# Minibinder design against a Chloroflexota FHA domain-containing protein

The target was an FHA domain-containing protein from unclassified Chloroflexota, possibly one domain of it.

Target sequence: MNIYAGIQTKAFLIVQRGEEIGEQIILDKQRTTIGRNTDNVIVLTDPRVSRYHAVIQLDPTNGQLSIIDLGSTNGVMVNDRQISRGLPYPLQPRNSIIIGQSVFKLQVRPEGYQPVRPPDRANDPNITQYLEMKRLFS

Starting binder: GEKEAKKILKAFINKLLEELKEIIEKGKGNPEEIQKELAKVAKKVQELVKDDPELKERVLDGLIKAAMEIPDQEVGFLFIALFVLVKAQ

Co-folded model of the target and the binder:
């Protein structure tokens, strides 16, 4: 559990490229597997993705997230770095994760926040408060 | 058959679980010792599956599924590490 400025937080992956652009995937499991095989938590149909490609771990004692490349053929990129296979790589808010053709962005939000369908205008006070919190956790 | 193979695989994965728990307990506070013992387990599994790609895939599937079900973070990580070592052969 990440606590920042006295606020409990939760983490999401936002699909920025791939099959389900805009999809939000909550990272609330101790282990979230990513791969082409249908028994992964995040299933990618991209042929560049291994059957079991990567796993994201959530440390329940401190809320730290890390990603492990499971020996994939084509690797895992975090931001502009290909990570070492088999070694936990720490994730931070706003990291981009690239697996095959899919790009995910890690977001951290206050727990209990529910996005209201906001207007497209930046003058909405709910959007302003959201952006302030997002900036603090980015 | 398939039913018997599933039982044998499950028993094998449970044996690995007990071995990994022992490695952690005996190597407490010494990551190099845990790594050395893990490498020995990995080599045995690699030898078991090296000439049988179907068995290798079943073992790899079993390792990752066990890692997803195990709540202990250290034991779960050792299953993941074992998966990576066996896959890399």
């Amino acid at each position: 559990m990440n606590i920042y400025a006295g606020i409990q937080t939760k983490a999401f992956l936002i699909v920025q490229r791939g099959e389900e652009i805009g999809e939000q995937i909550i990272l609330d499991k101790q282990r979230t597997t990513i791969g082409r095989n249908t028994d992964n938590v995040i299933v990618l149909t991209d042929p560049r993705v291994s059957r079991y490609h990567a796993v994201i771990q959530l440390d329940p004692t401190n809320g730290q997230l890390s990603i492990i490349d499971l020996g994939s053929t084509n690797g895992v990129m975090v931001n502009d770095r290909q990570i070492s296979r088999g070694l936990p790589y720490p994730l931070q808010p706003r990291n981009s994760i690239i697996i095959g053709q899919s790009v995910f962005k890690l977001q951290v939000r206050p727990e209990g926040y529910q996005p209201v369908r906001p207007p497209d205008r930046a003058n909405d006070p709910n959007i302003t408060q959201y952006l302030e919190m997002k900036r603090l956790f980015s | 058959g398939e039913k018997e193979a599933k039982k044998i695989l499950k028993a094998f994965i449970n044996k690995l679980l007990e071995e990994l728990k022992e490695i952690i307990e005996k190597g407490k506070g010494n990551p190099e010792e845990i790594q050395k013992e893990l490498a020995k387990v990995a080599k045995k599994v690699q030898e078991l599956v090296k000439d049988d790609p179907e068995l290798k895939e079943r073992v790899l599937d079993g390792l990752i599924k066990a890692a997803m079900e195990i709540p202990d973070q250290e034991v779960g990580f050792l299953f993941i590490a074992l998966f990576v070592l066996v896959k890399a052969q």

All structures and binding outcomes below came from computation, and none was measured.

## Helices 3 and 4 around target Y52 and L70

The first variant, P31V with K87R, was predicted to strengthen binding and became the current lead. Binder position 31, in helix 2, had no stable contact before or after. In helix 4, K87 had only rested against target G71, whereas R87 also hydrogen-bonded to the backbone of target Y52 and L70. Arginine's multiple donors suit exposed carbonyls, though neither mutation was tested alone.

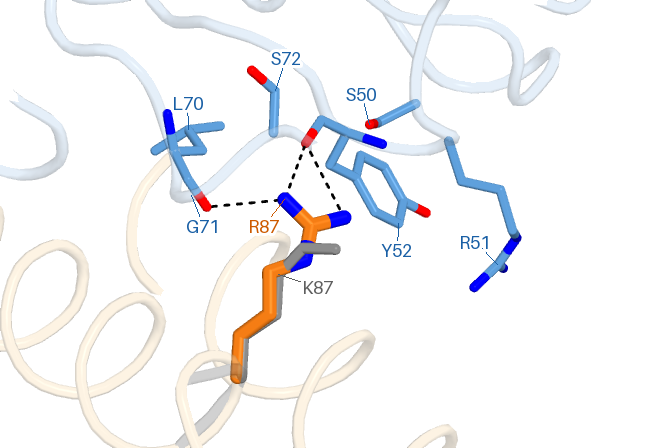
K87R near target Y52, L70 and G71, with the old side chain gray, the new one orange and target residues blue. In every panel, a dashed line is a polar contact in that particular model; only those that persist from model to model count as bonds in the text.

D61Q with K65R, in helix 3, left the modelled interaction about as strong and was not kept. Binder position 61 traded a salt bridge with target R51 for hydrogen bonds to target D39 and Y52, plus packing against that tyrosine. R65 preserved the lysine's salt bridge to D39. One set of polar contacts apparently substituted for another.

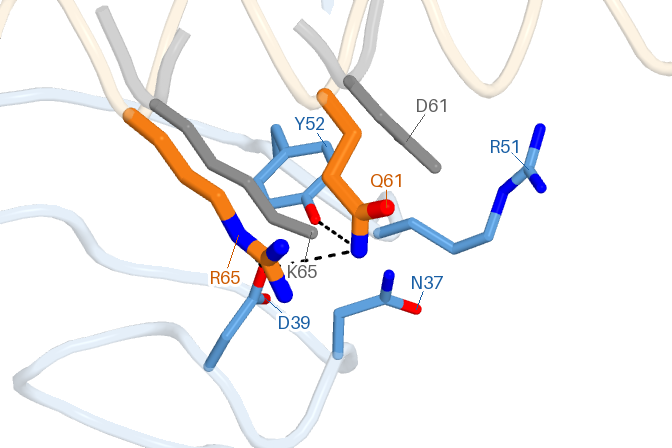
D61Q and K65R near target D39, R51 and Y52.

E32A, Q35N and Q73P were together predicted to be harmless, and the lead stood. The two helix 2 positions were not engaging the target, and proline, at the start of helix 4, lay against target P60 as glutamine had.

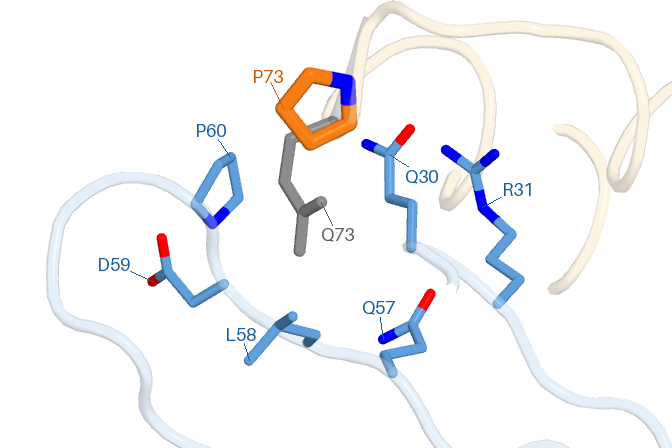
Q73P near target D59 and P60.

F83L with R87K underperformed badly in silico. Binder F83 had covered target Y52 and L70, but leucine reached only L70. K87 bonded to the backbone of target L70 and G71 instead of Y52 and L70. Both mutations thus withdrew from Y52, a plausible cause, and binder I64 and V84 also lost touch with L70.

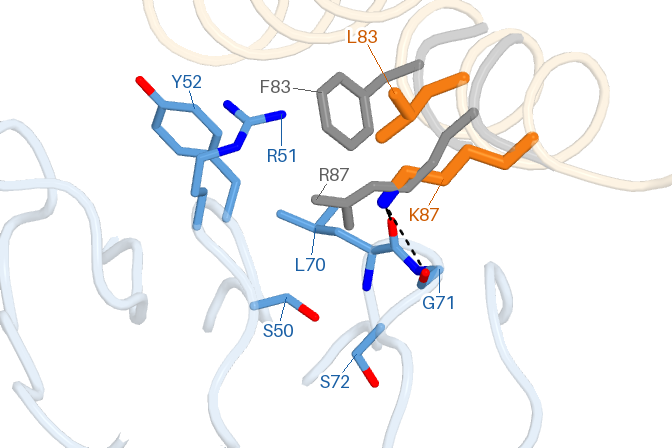
R87K and F83L near target Y52, L70 and G71.

Combining K65L, I70M and F83Y was predicted to weaken binding. Uncharged L65 gave up the salt bridge to target D39, while M70, in the binder's loop, kept the backbone hydrogen bond to target R31. Y83 retained target L70 but lost Y52, so an aromatic ring did not guarantee the original fit. Either loss could have contributed.

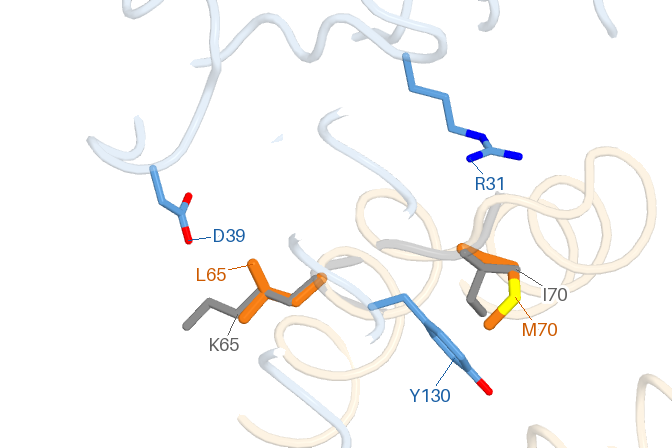
I70M and K65L near target R31 and D39, with the old binder laid onto the new pose.

## The loop and the face around target R31, V55 and I68

With M68I and I80V, the modelled interaction got much weaker. Binder M68, in helix 3, had stretched across target R31 and T33, whereas branched isoleucine touched only T33. The backbone hydrogen bond from binder D72 to R31 also disappeared. In helix 4, V80 still met target I68 and added V55, so the damage may have been around R31.

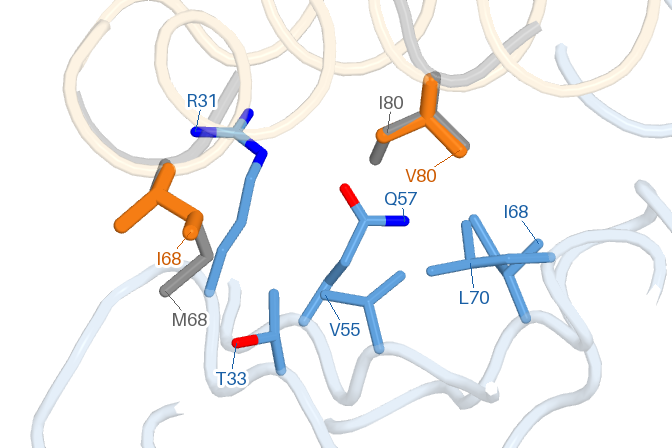
I80V and M68I near target R31, T33, V55 and I68, with the old binder laid onto the new pose.

F77R with I80T was far inferior by the score. Binder F77 had sat against target I68 and P88, and binder I80 against I68, but their replacements merely grazed the surface. Binder M68 and D72 also lost their contacts with target R31. Polar side chains probably covered this hydrophobic patch poorly.

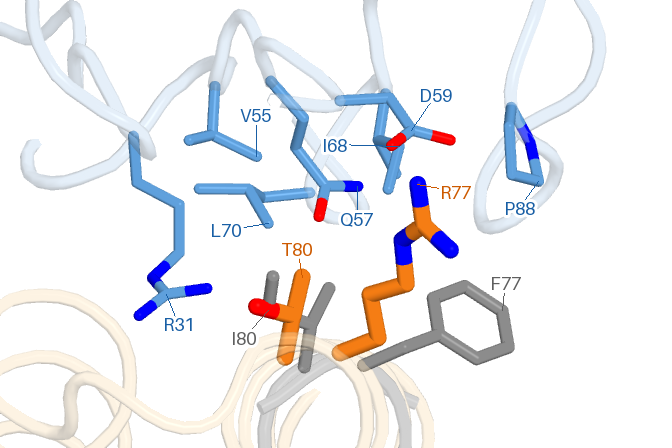
I80T and F77R near target R31, V55, I68 and P88.

The variant carrying L48I, I70V and E74K outperformed the current lead in silico and replaced it. Binder position 48 stayed out of contact, and V70 kept the backbone bond to target R31. Where E74 had no steady partner, K74 lay against target F137, a contact that lysine's long aliphatic stem can supply. Binder V31 now nestled against M133, K134 and F137 of the target's C-terminal helix. This added surface plausibly outweighed the loss of binder K65's salt bridge, though no single mutation could be credited.

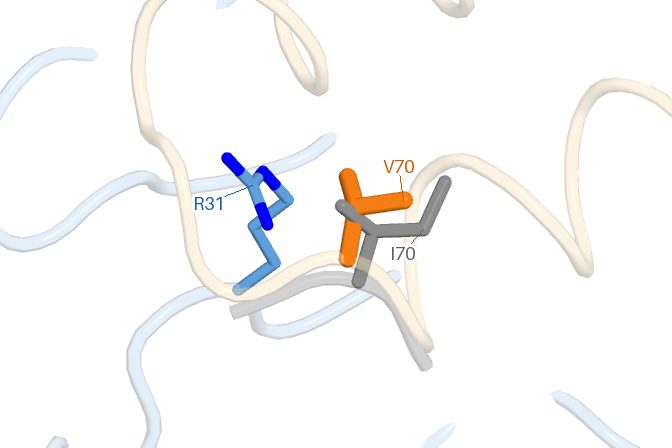
I70V beside target R31.

## The target R51 and Y52 edge and the Q30 backbone

E57W with R87E was predicted to be very harmful, and the binder could no longer be placed reliably. Binder E57, in helix 3, had formed a salt bridge with target R51, which tryptophan cannot do. Binder R87 had been close to the like-charged R51, but glutamate could not replace its hydrogen bonds to backbone carbonyls.

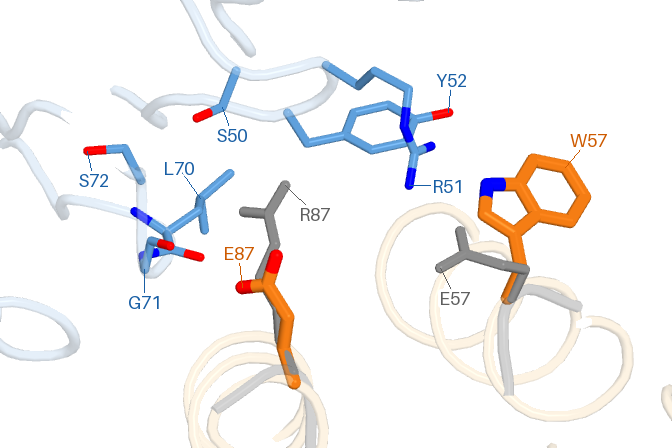
R87E and E57W near target R51, Y52 and L70, with the variant laid onto the earlier design's pose.

R87E also underperformed severely in silico when joined by E32Y and D72Y. E87 found no lasting partner, so the charge reversal earned no salt bridge with target R51. Binder E32 had by then acquired a hydrogen bond to target Y130, which Y32 lost, and Y72 only brushed target R31, where D72 had made a backbone bond. Any of these losses could have mattered.

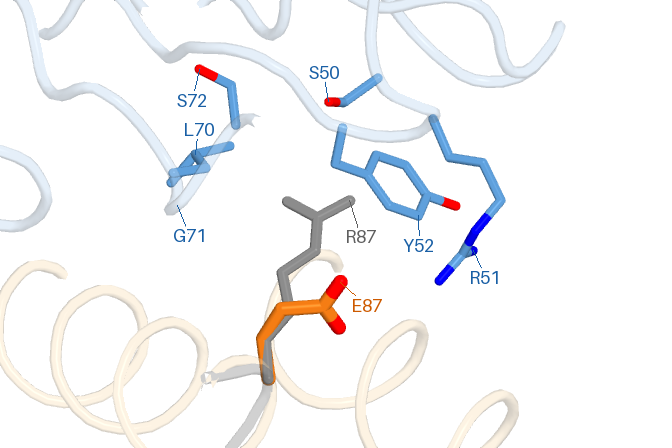
R87E near target R51, Y52 and L70.

I34L with I64N was predicted to weaken binding greatly and yielded no dependable pose. Binder I34 had touched target F137, and I64 had packed against target Y52 and L70. Putting a polar amide on that hydrophobic pair seemed the likelier problem than exchanging isoleucine for leucine.

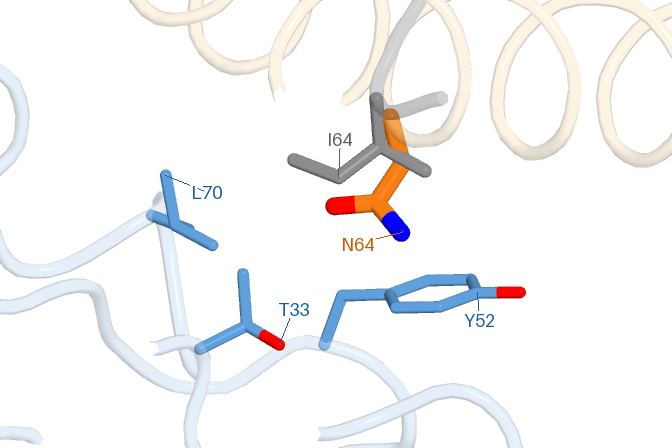
I64N near target T33, Y52 and L70.

G1S with P71S was superior by the score and became the current lead. The binder's N-terminus stayed out of contact, and S71 made the same backbone hydrogen bond to target Q30 as proline had. Binder D61 gained a hydrogen bond to target Y52 but also approached the like-charged D39. The contacts did not clearly explain the gain.

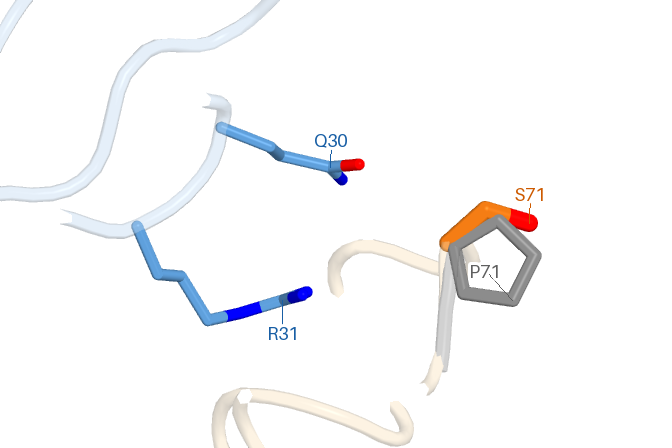
P71S near target Q30 and R31.

## The target's C-terminal helix and the central interface

The modelled interaction got weaker with E32L and I34Y. L32 could not keep the hydrogen bond to target Y130. Y34 still touched target F137, but binder V31 no longer did, perhaps because the larger ring crowded it out.

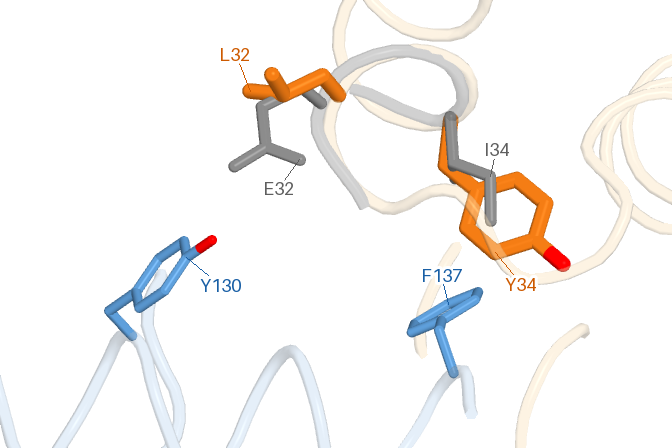
I34Y and E32L near target Y130 and F137.

K65V, I80E and F83M together were predicted to be highly harmful, leaving no trustworthy placement. In the lead, binder K65 again paired with target D39, I80 covered target V55 and I68, and F83 covered target Y52 and L70. A charge on the hydrophobic patch was probably costly, but it came with the removal of both a cation and an aromatic ring.

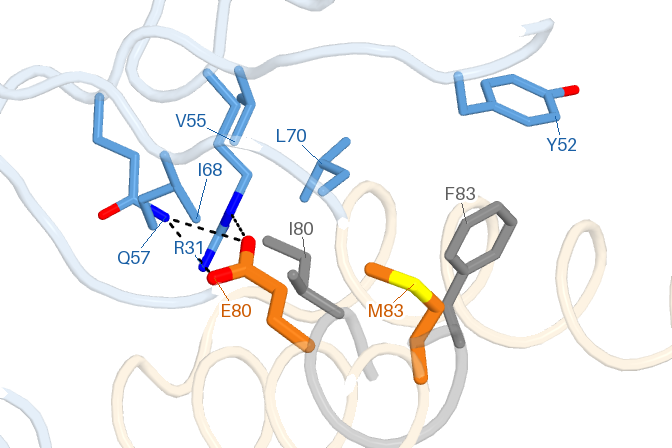
I80E and F83M near target Y52, V55, I68 and L70.

K74W with I80M fell far below the current lead in silico. Binder M80 kept target V55 and I68 and also reached L70. W74 touched target M133 instead of F137, and binder V31 lost its hold on that helix, suggesting that the bulky indole disturbed the fit there.

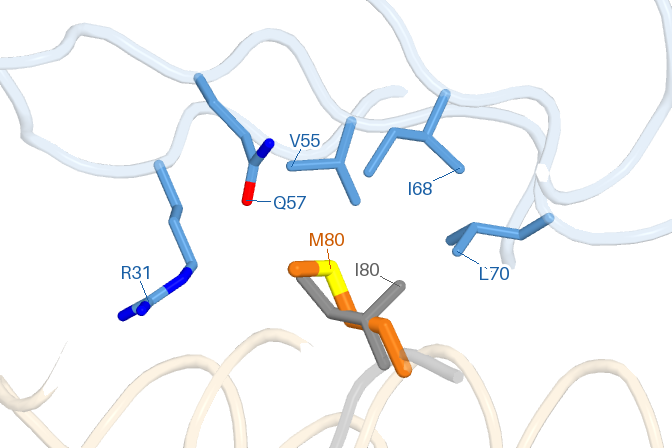
I80M near target V55, I68 and L70.

M68R with L78P was predicted to weaken binding sharply. Binder R68 kept target T33 but left R31, forming a salt bridge and a backbone hydrogen bond with target D39. P78 lost the leucine's contact with target F137, and binder V31 also came away from the target's helix. A proline within helix 4 may have distorted it, and the new polar contacts did not compensate.

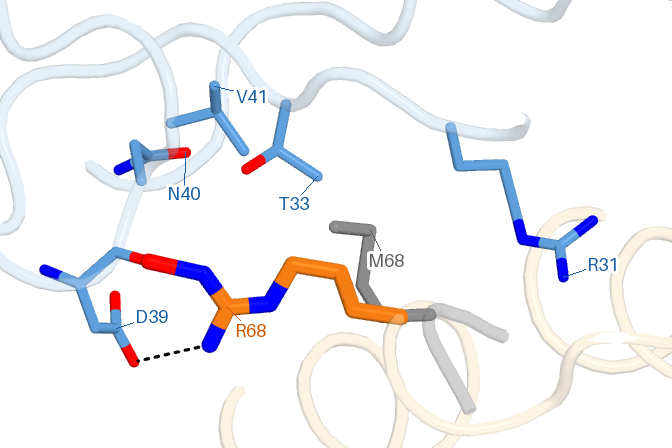
M68R near target R31, T33 and D39.

Q35F with K74I was markedly inferior by the score. Binder Q35 had rested on target M133 and K74 on target F137, yet neither hydrophobic replacement held a contact, and binder V31 detached again. Shape and reach appeared to matter more here than hydrophobicity alone.

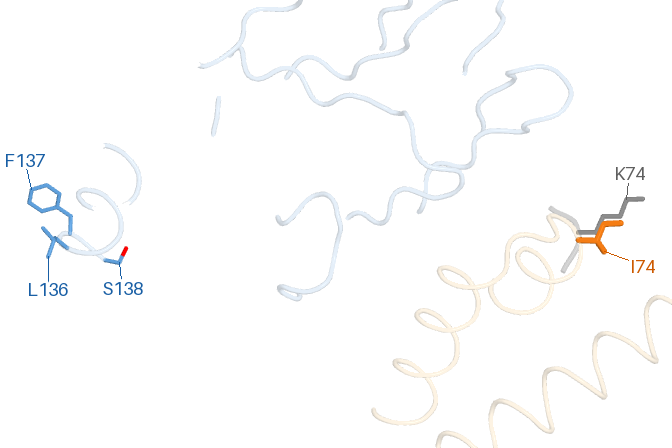
K74I near target L136 and F137.

S71A with I80M was predicted to leave binding roughly unchanged and was not adopted. Binder A71 kept the backbone bond to target Q30, and M80 again covered target V55, I68 and L70. This tolerance of methionine pointed to K74W as the main liability in the earlier pairing.

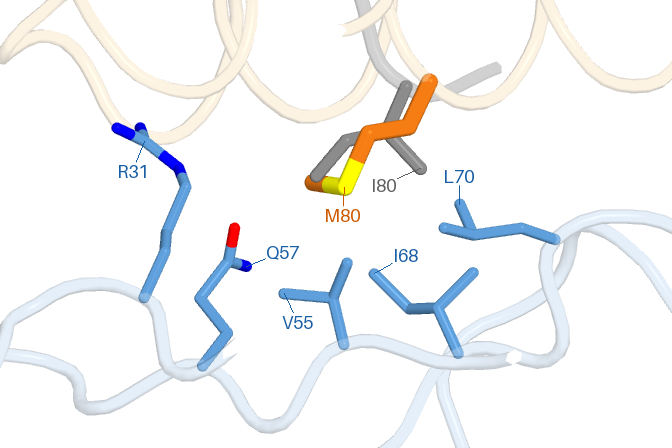
I80M near target V55, I68 and L70.

V31P, Q73S and R87K made the modelled interaction far weaker. Binder P31 lost target M133, K134 and F137, and binder E32 and Q35 also let go of that helix. K87 touched target G71 without arginine's backbone bonds, while S73 exchanged packing on target D59 for a backbone bond to R31. Reversing the first variant's mutations probably cost more than it had originally gained, now that position 31 was in the interface.

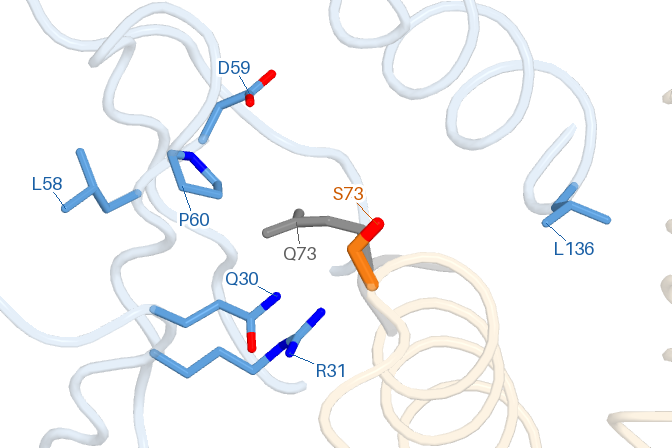
Q73S near target R31, D59 and P60.

## What the target wants from a binder

The best design carried G1S, P31V, L48I, I70V, P71S, E74K and K87R. It far outperformed the starting binder in silico, with a confidently predicted interface.

Final binder: SEKEAKKILKAFINKLLEELKEIIEKGKGNVEEIQKELAKVAKKVQEIVKDDPELKERVLDGLIKAAMEVSDQKVGFLFIALFVLVRAQ

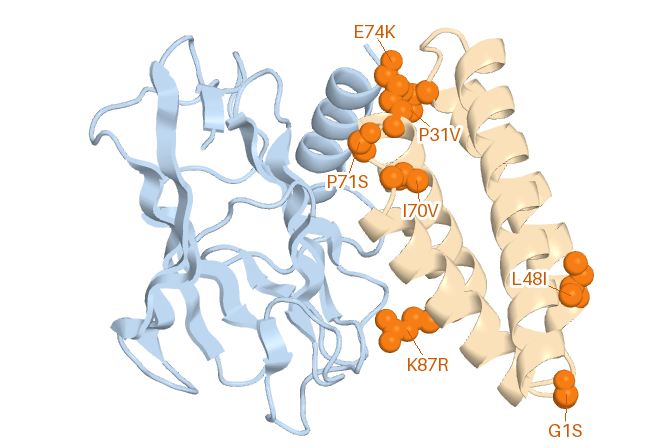
The final complex, with the target pale blue, the binder pale orange and side chains that differ from the start as orange spheres.

Since mutations always came in groups, the preferences at single positions remained inferences. At the centre, the predictions favored hydrophobic cover: binder I64 and F83 on target Y52 and L70, binder M68 across target R31 and T33, binder F77 on target I68 and P88, and isoleucine or methionine at binder position 80 over target V55 and I68. Binder V84 completed this patch against target L70 and G86.

Around it, they favored arginine at binder position 87 for the backbone of target Y52 and L70, an acid at 57 for target R51, and lysine or arginine at 65 for target D39. The binder's loop held target Q30 and R31 through backbone bonds, which fit the latitude seen at position 71.

On the target's C-terminal helix, the predictions favored binder V31, I34, F77, L78 and the stem of K74 around target F137, with binder Q35 on target M133 and binder E32 bonding to target Y130. They disfavored variants that put polar or charged side chains at binder positions 64, 77 or 80, replaced F83 or R87, introduced proline at 78 or returned it to 31, or placed larger rings or branched hydrophobes at 34, 35 or 74 in place of the residues already fitted to that helix.